Antibody Fv design against a BolA family transcriptional regulator

A histidine on a helix, facing the binder beside a methionine, marks this site on a BolA family transcriptional regulator from Pseudomonadota. The site spans that helix, neighbouring strands and nearby loops. All structures and binding changes here come from computation, not measurement.

Target, possibly one domain of the protein: MNIAQFLKDKFPDAEISADGADCSTRLLIVSSHFEGLPTLARHRLVMSSLKEQFQSGEVHALSLETKTPSEIS

Starting Fv: VH: EVQLLESGGGLVQPGGSLRLSCAASGFTFSNFHMAWVRQAPGKGLEWVSRIFAFPDVTHYADSVKGRFTISRDNSKNTLYLQMNSLRAEDTAVYYCAGEEVERIGEGMEYEERGYQHWGQGTLVTVSS VL: DIQMTQSPSSLSASVGDRVTITCRASQSISSYLAWYQQKPGKAPKLLIYKASTLQTGVPSRFSGSGSGTEFSLTISGLQPDDFATYYCQQTSSSPWTFGQGTKVEIK

Modelled complex:
């Protein structure tokens, strides 16, 4: 499964960088959807979009870094 | 200090029901995946069920599917196991266990880490 | 289900010995393996996760290695506190099966 493309479909405005293999993926996600959210809320938003993948075991390890566009400038 | 305290075990007839509880303290309960692991007398460990902190995902061992239901109440810091249609082979000490899903500092990692925290168990005996 | 087979089932050793316990998976689990220690009447304690990562607070005499289907737990310089039963657990796919256990006894 291409987790970056799957998430891009869920967050079309996001810039997503992915590294890793199999069910263990490292992601950097830059999205305006994170504005006003503390880090835990951002991560929960991403993880909720992957619910079915956690259920099936397609994903069971995920490293997340979440930023807004303003946080990278 | 992290503490997990199971309750609700006891003696029950085959076909009966019990509800186990696990009261958690000393940590942010909503950040933990929680699980039940059982151990029949003189036997090894058997994983029973897991409930994610987030998202809303549950998993069950085949031997308990359809009979057992795991649930949690984050407002009460409590994990539950509803056990229905109990059988003699369900006789075991039932442990509550927890796995932290967020890390502090560099810890933006959500990975399978095994169970870091365990209760002392509650005994369920299914006998006629 | 992925079957986890530990060997030996039991062993006797003296304080100071190097002890190695093995765990074999019936199919590849990559590095998704944990090791636990359990003493009689007590809950299990996590020692190692992801095959080789030592859990916080666990003495450095414990080490883990392996990937795929073959894994080891090594205790270098066995201490009196280490006489216990040890379990491996695969954490790759549900159900998260345990090995049958290895009892380490004083010689």
């Amino acid at each position: 499964m291409n987790i970056a493309q799957f998430l891009k479909d869920k967050f079309p405005d996001a810039e997503i960088s992915a590294d890793g293999a199999d069910c263990s993926t490292r992601l950097l996600i830059v999205s305006s959807h994170f504005e006003g959210l503390p880090t835990l809320a951002r991560h929960r938003l991403v993880m909720s979009s992957l619910k079915e993948q956690f259920q099936s075991g397609e994903v069971h390890a995920l490293s997340l870094e979440t930023k807004t566009p303003s946080e990278i400038s | 200090e992290v503490q997990l305290l199971e309750s609700g075990g006891g003696l029950v007839q085959p076909g009966g029901s019990l509800r186990l509880s696990c009261a958690a303290s000393g940590f942010t309960f909503s950040n933990f995946h929680m699980a039940w692991v059982r151990q029949a007398p003189g036997k090894g460990l058997e994983w029973v069920s897991r409930i994610f902190a987030f998202p809303d995902v549950t998993h069950y061992a085949d031997s308990v599917k359809g009979r057992f239901t795991i649930s949690r109440d984050n407002s009460k810091n409590t994990l539950y196991l509803q056990m229905n249609s109990l059988r003699a082979e369900d006789t075991a000490v039932y442990y509550c266990a927890g796995e932290e899903v967020e890390r502090i500092g560099e810890g933006m990692e959500y990975e399978e880490r095994g169970y870091q925290h365990w209760g002392q168990g509650t005994l369920v005996t299914v006998s006629s | 289900d992925i079957q986890m087979t530990q060997s030996p089932s039991s062993l006797s050793a003296s304080v100071g010995d190097r002890v190695t316990i093995t765990c074999r998976a019936s199919q590849s689990i990559s590095s998704y393996l944990a090791w636990y220690q359990q003493k009689p009447g007590k809950a299990p304690k996590l020692l190692i996760y992801k095959a080789s990562t030592l859990q916080t607070g666990v003495p450095s005499r414990f080490s883990g290695s392996g990937s795929g289907t073959e894994f080891s737990l090594t205790i270098s310089g066995l201490q009196p506190d280490d006489f216990a039963t040890y379990y491996c657990q695969q954490t790759s796919s549900s159900p998260w099966t345990f090995g049958q256990g290895t009892k380490v006894e004083i010689k």

Numbering is sequential along each chain. Binder residues are labelled heavy or light; unlabelled ones are the target's. Initially, heavy CDR-H2 lies along the helix, CDR-H3 pairs with the strand at L62 and L64, and light Y32 rests against C23 and S24.

1. Predicted affinity after heavy F52->V/Y110->R stands below that of the starting design. Heavy F52 covers target F54, while heavy Y110 hydrogen-bonds to H43, lies against M47 and L64, and pairs backbones with L62. The mutant cannot be placed reliably, but losing both rings plausibly uncovers these nonpolar surfaces.

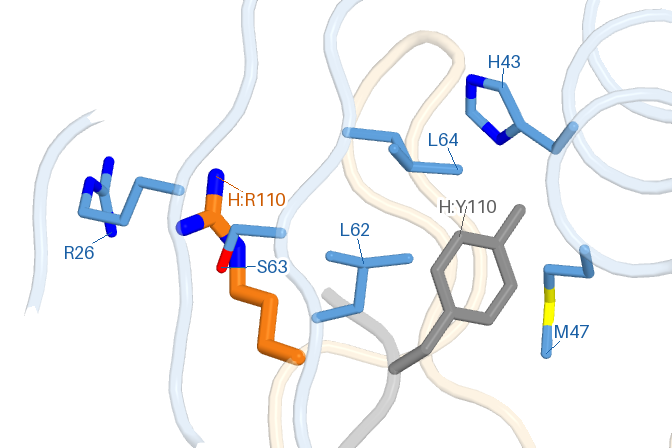
Heavy Y110->R laid onto the earlier pose near H43, M47 and L64, with the old side chain gray, the new orange and target residues blue. The close-ups each come from a single predicted structure, whose polar contacts are dashed; the text goes by what most predictions agree on, which may be fewer bonds.

2. With heavy D56->E/Y110->L, predicted binding weakens. Heavy D56 bonds to K51 through its backbone, so a longer side chain offers no obvious gain. Leucine is nonpolar but lacks tyrosine's hydroxyl and flat ring. The new contacts are uncertain.

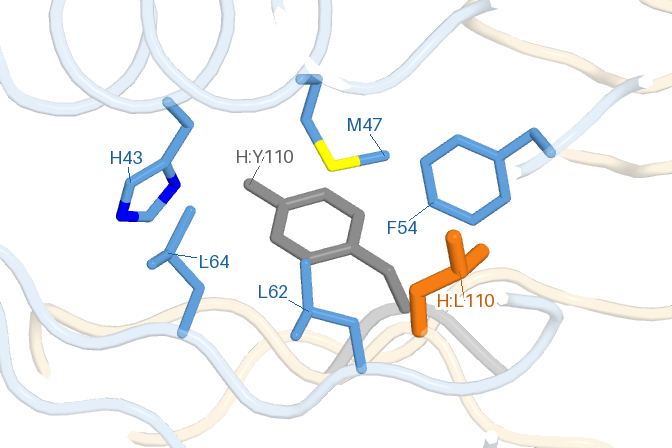
Heavy Y110->L beside target H43, M47 and L64.

3. Carrying heavy P55->Q/Y110->N, the binder is impaired in predicted binding. Heavy P55 sits against M47, K51 and target F54, next to the patch under heavy Y110. Polar amides may suit this surface poorly, though no dependable pose confirms it.

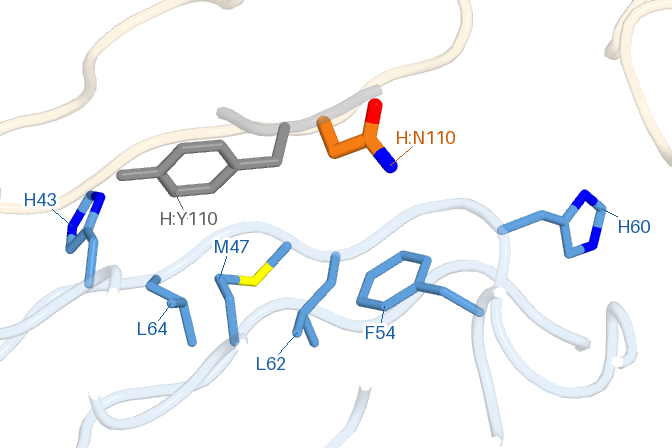
Heavy Y110->N beside target H43, M47 and L62.

4. Heavy D56->N with light T91->P is predicted to disfavor binding. The first removes a negative charge near K51; the second constrains CDR-L3 where it grazes H60. Either could matter, and the mutant's placement is unresolved.

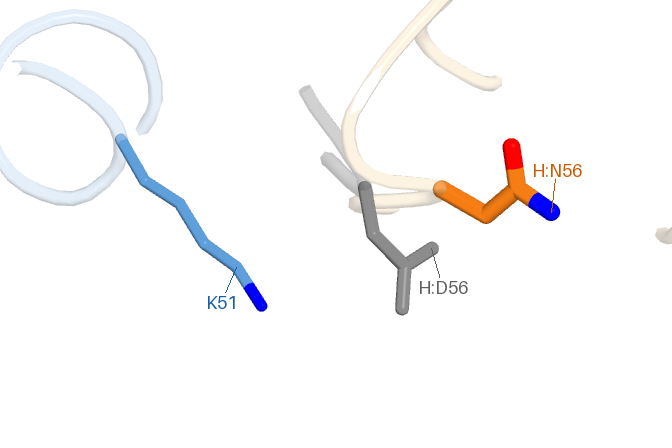
Heavy D56->N laid onto the earlier pose near target K51.

5. Heavy G107->A/E109->S and light S92->K modify the binder, and its predicted affinity rises. Heavy A107 meets E65, where glycine had no stable contact, and light K92 gains a backbone hydrogen bond to H60. Heavy S109, like the glutamate, only skims L62 and S63. Heavy F54 now reaches H43 and heavy E106 reaches E65, while heavy N31 loses its bond to R44 and heavy E112 leaves H60. The substitutions share the credit and carry forward in the best design so far.

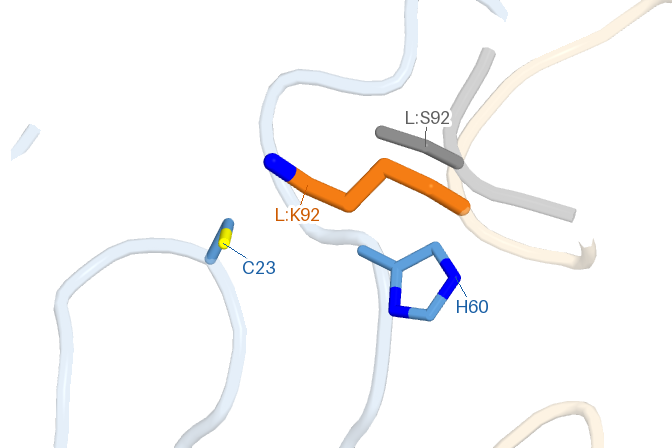
Light S92->K near target C23 and H60.

6. Predicted affinity after heavy F52->R/F54->Y and light K92->L stands far below that of the best design so far. Charge and a hydroxyl enter where phenylalanines cover target F54 and the helix from L40 to M47, which may be costly to bury. No reliable pose shows whether the light chain's bond to H60 survives.

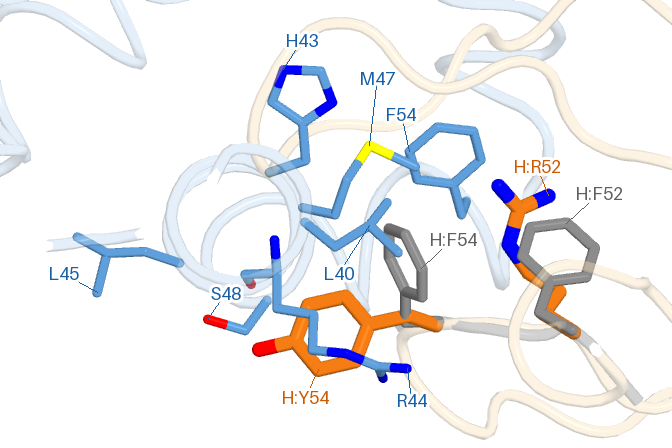
Heavy F54->Y/F52->R laid onto the earlier pose near target R44, M47 and F54.

7. With heavy A107->H/Y110->V and light Y32->K, predicted binding weakens. Heavy V110 keeps the backbone pairing with L62 but loses tyrosine's bond to H43 and its nonpolar contacts. Heavy H107 trades contact with E65 for a bond to S63, and light K32 still touches H60 but drops a bond to S24. Gains elsewhere along the helix apparently do not compensate. Backbone pairing alone seems insufficient at heavy 110.

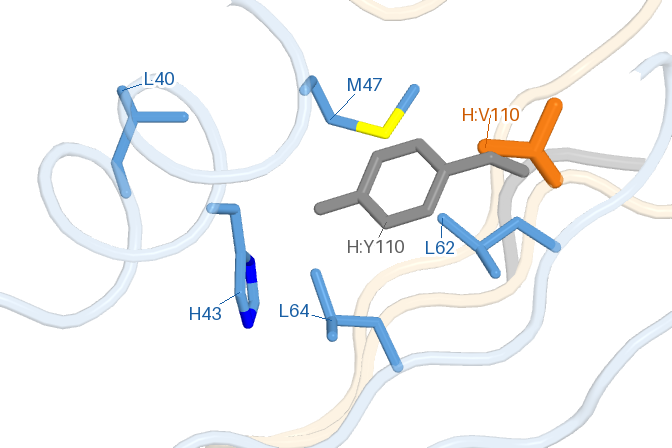
Heavy Y110->V beside target H43, M47 and L62.

8. Carrying heavy V57->R/S109->I, the binder is severely impaired in predicted binding. Heavy V57 nestles among K51, target F54 and Q55, where arginine could crowd the helix and repel the lysine. Isoleucine adds bulk beside L62 and S63. Both explanations are tentative without a trustworthy pose.

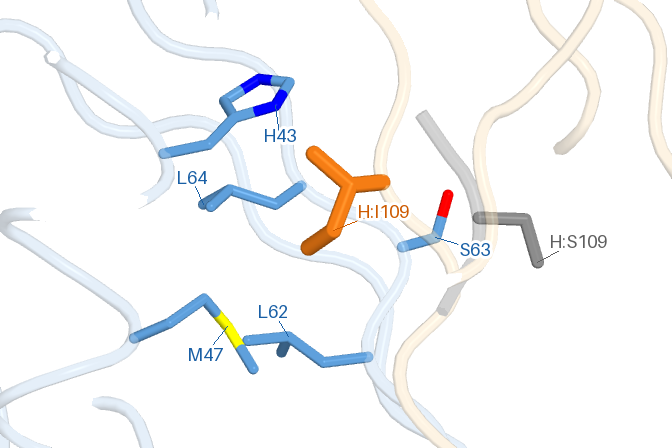
Heavy S109->I near target L62, S63 and L64.

9. Heavy F54->T/M108->W has a roughly neutral influence on predicted binding. Threonine retains R44 and M47 but gives up L40 and H43. Tryptophan keeps methionine's contact with H43 and backbone pairing with L64, and extends to T39 and L40, perhaps offsetting that loss. Light Y32 loses its bond to S24. The mutant is not kept.

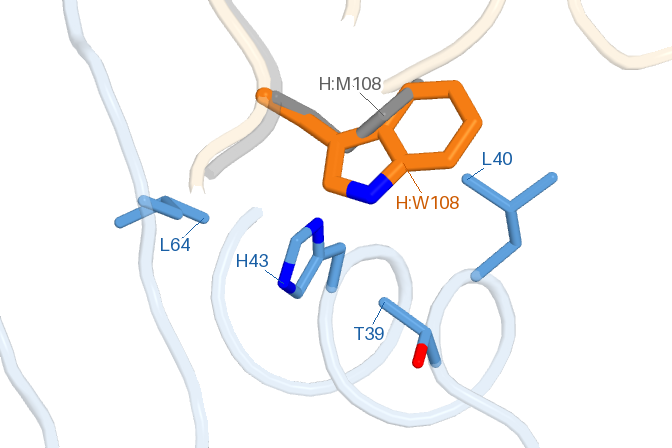
Heavy M108->W against target T39, L40 and H43.

10. Heavy M108->I and light Y32->F modify the binder, and its predicted affinity rises sharply. Isoleucine preserves the contacts with H43 and L64, and its branching may favor a strand-like backbone. Light F32 lies against C23 and A61, whereas tyrosine bonded to S24 and touched H60. Heavy D56 loses its bond to K51. These contacts do not explain so large a gain, and neither substitution is isolated. Both carry forward.

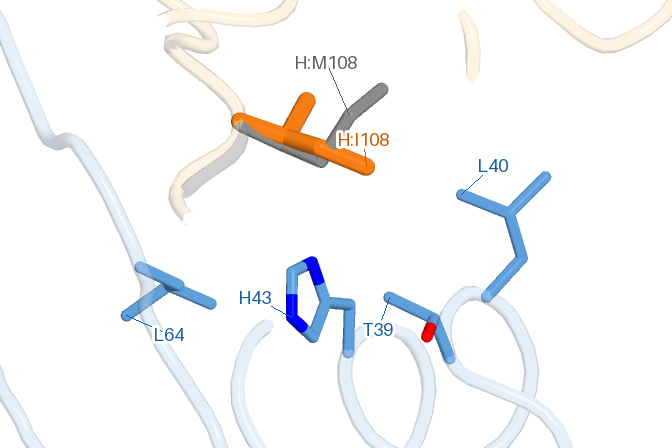
Heavy M108->I near target H43 and L64.

11. Predicted affinity after heavy S109->N and light S30->P/F32->W stands far below that of the best design so far. Heavy N109 gains a hydrogen bond to S63, and light W32 gains one to H60 while keeping A61 and leaving C23. Light P30 loses a faint contact with D22 and C23, and heavy A107 leaves E65. Added bulk or loop strain may outweigh the new bonds.

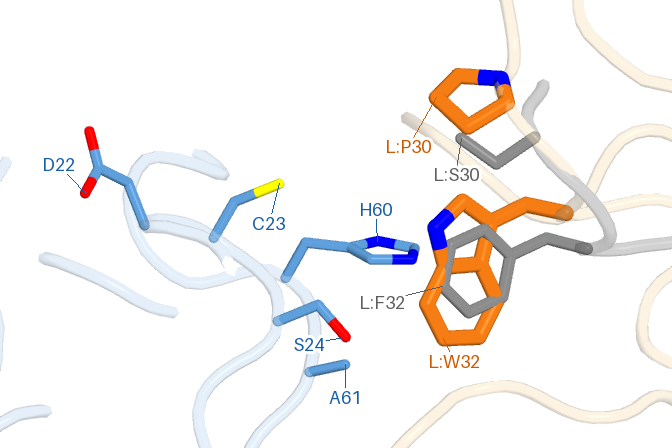
Light F32->W/S30->P near target C23, H60 and A61.

12. With heavy F54->L/P55->V, predicted binding improves. In the preceding best design, heavy F54 touches only R44 and M47, and heavy P55 has no lasting contact. Leucine adds L40 and H43, valine meets M47 and K51, and heavy H59 gains a bond to Q55. Aliphatic side chains appear to fit the helix more closely, and the pair carries forward.

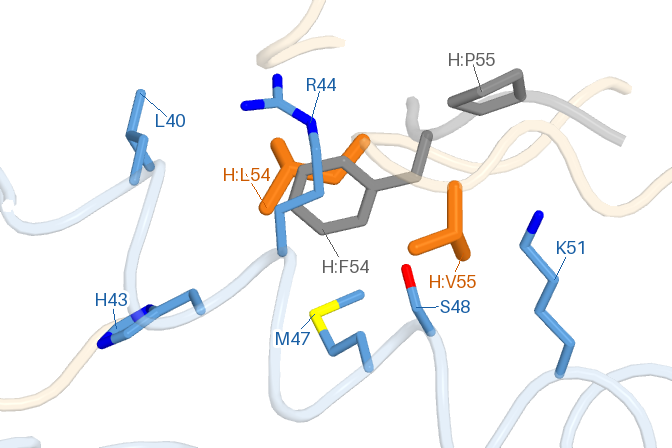
Heavy F54->L/P55->V along target L40, H43, M47 and K51.

13. Carrying heavy F52->W/Q116->S, the binder is impaired in predicted binding. Tryptophan covers M47 and target F54 as phenylalanine does, and heavy 116 stays clear of the target. Light F32 gains C23, but heavy V55 leaves K51 and heavy H59 loses its new bond to Q55. The larger ring may displace CDR-H2.

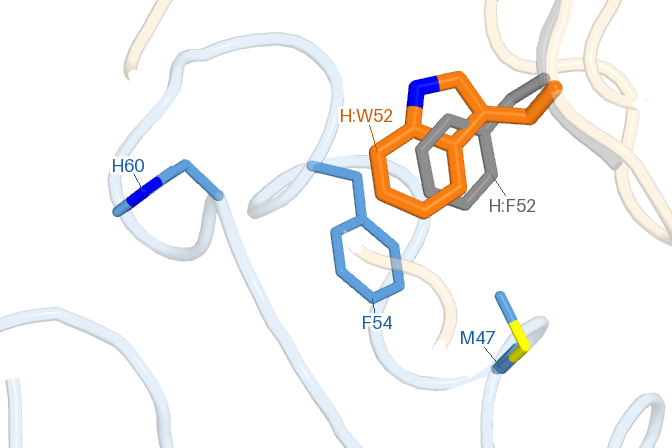
Heavy F52->W against target M47 and F54.

14. Heavy F52->W/E106->G/Q116->S is predicted to disfavor binding strongly. The same CDR-H2 contacts disappear. Heavy E106 forms a salt bridge with K67, although it also presses against the like-charged E65; glycine only brushes R26, L64 and E65. Losing that bridge may explain the larger drop than in mutant 13.

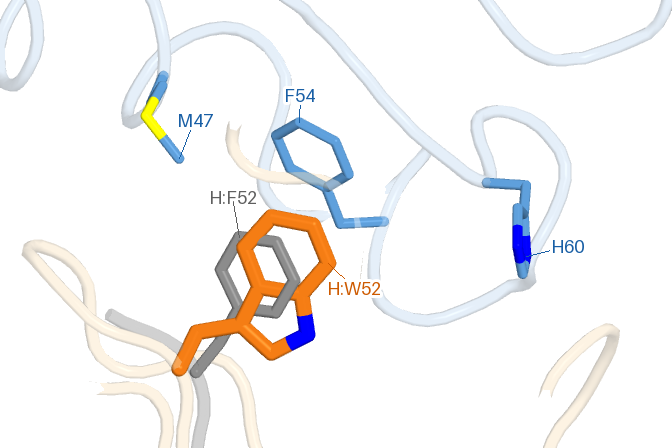
Heavy F52->W near target M47, F54 and H60.

15. Heavy F52->W/E106->G modifies the binder, and its predicted affinity falls. The salt bridge and the same CDR-H2 contacts are lost again, pointing to tryptophan as the shared cause of the loop's disturbance. Contacts do not explain why retaining heavy Q116 softens the drop relative to mutant 14.

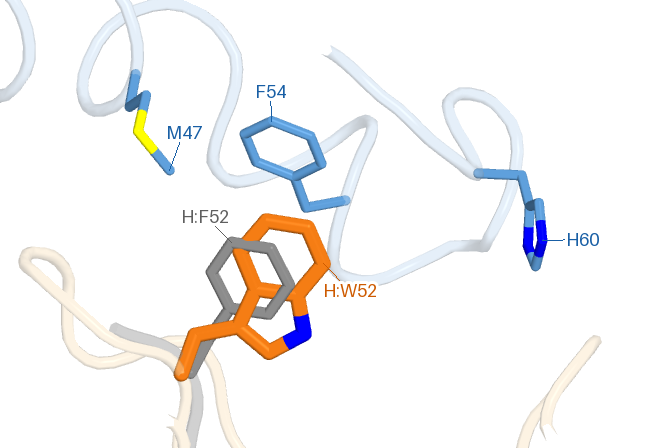
Heavy F52->W beside target M47 and F54.

16. Predicted affinity after heavy I104->V/E106->G and light T91->I stands about level with that of the best design so far. Heavy V104 gains a backbone bond to R26, which isoleucine only grazed, while light I91 loses threonine's backbone bond to H60. Glycine removes both the attraction to K67 and the likely repulsion from E65, so the salt bridge appears dispensable in this combination. The mutant is not kept.

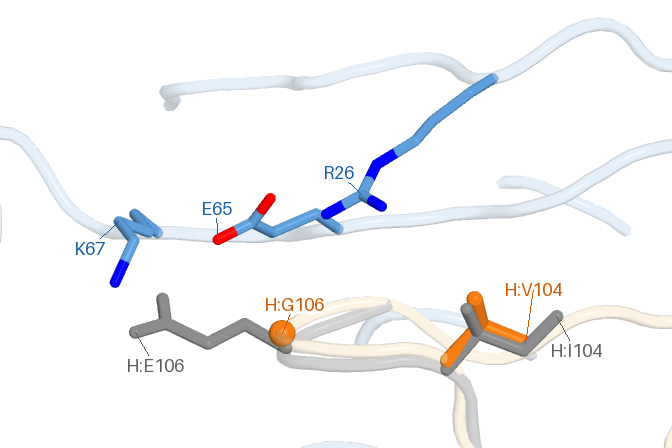
Heavy E106->G/I104->V near target R26, E65 and K67.

17. With heavy T58->S/I108->F, predicted binding weakens greatly. Serine keeps the backbone bond to Q55, and phenylalanine keeps H43 and the L64 pairing while adding T39. However, heavy F52 leaves M47 and heavy A107 leaves E65. The binder may be reseated, but size alone is a poor explanation, since mutant 9 accommodates tryptophan at heavy 108.

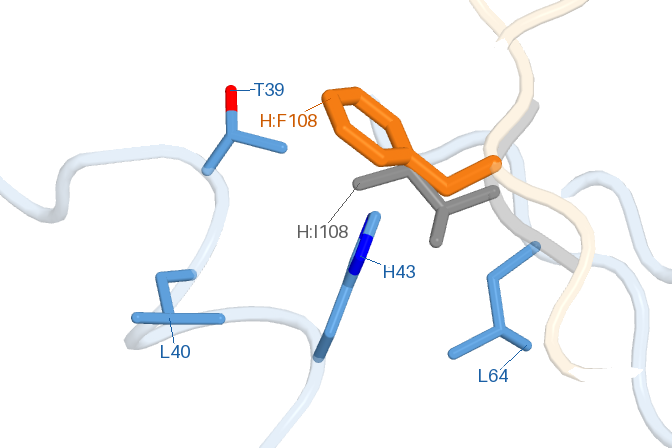
Heavy I108->F against target T39, H43 and L64.

The best design overall is mutant 12, with heavy F54->L/P55->V/G107->A/M108->I/E109->S and light Y32->F/S92->K. Its modelled interface is confident, and its predicted binding is far better than at the start.

Final Fv: VH: EVQLLESGGGLVQPGGSLRLSCAASGFTFSNFHMAWVRQAPGKGLEWVSRIFALVDVTHYADSVKGRFTISRDNSKNTLYLQMNSLRAEDTAVYYCAGEEVERIGEAISYEERGYQHWGQGTLVTVSS VL: DIQMTQSPSSLSASVGDRVTITCRASQSISSFLAWYQQKPGKAPKLLIYKASTLQTGVPSRFSGSGSGTEFSLTISGLQPDDFATYYCQQTKSSPWTFGQGTKVEIK

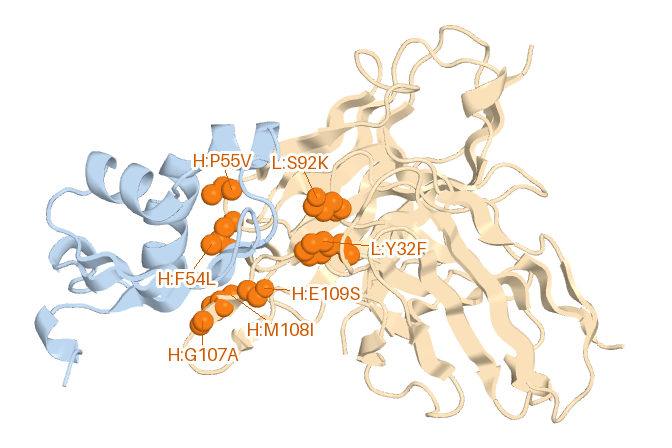
The final complex, with the target pale blue, the binder pale orange and side chains changed from the start as orange spheres.

The predictions favor close nonpolar coverage of the helix: phenylalanine at heavy 52 over M47 and target F54, leucine at heavy 54, and valines at heavy 55 and 57, with heavy T58 and H59 bonding to Q55. At the strand, they favor backbone pairing from heavy I108 and Y110, the tyrosine also engaging H43 and M47, with small residues at heavy 107 and 109. The loop at H60 suits light F32 and backbone bonds from light 91 and 92. The salt bridge from heavy E106 to K67 looks negotiable.

They disfavor replacing heavy Y110, tryptophan at heavy 52, arginine along the helix, and larger residues at heavy 109, even when these add a hydrogen bond. Because every mutant combines substitutions, these preferences are inferences from groups of changes.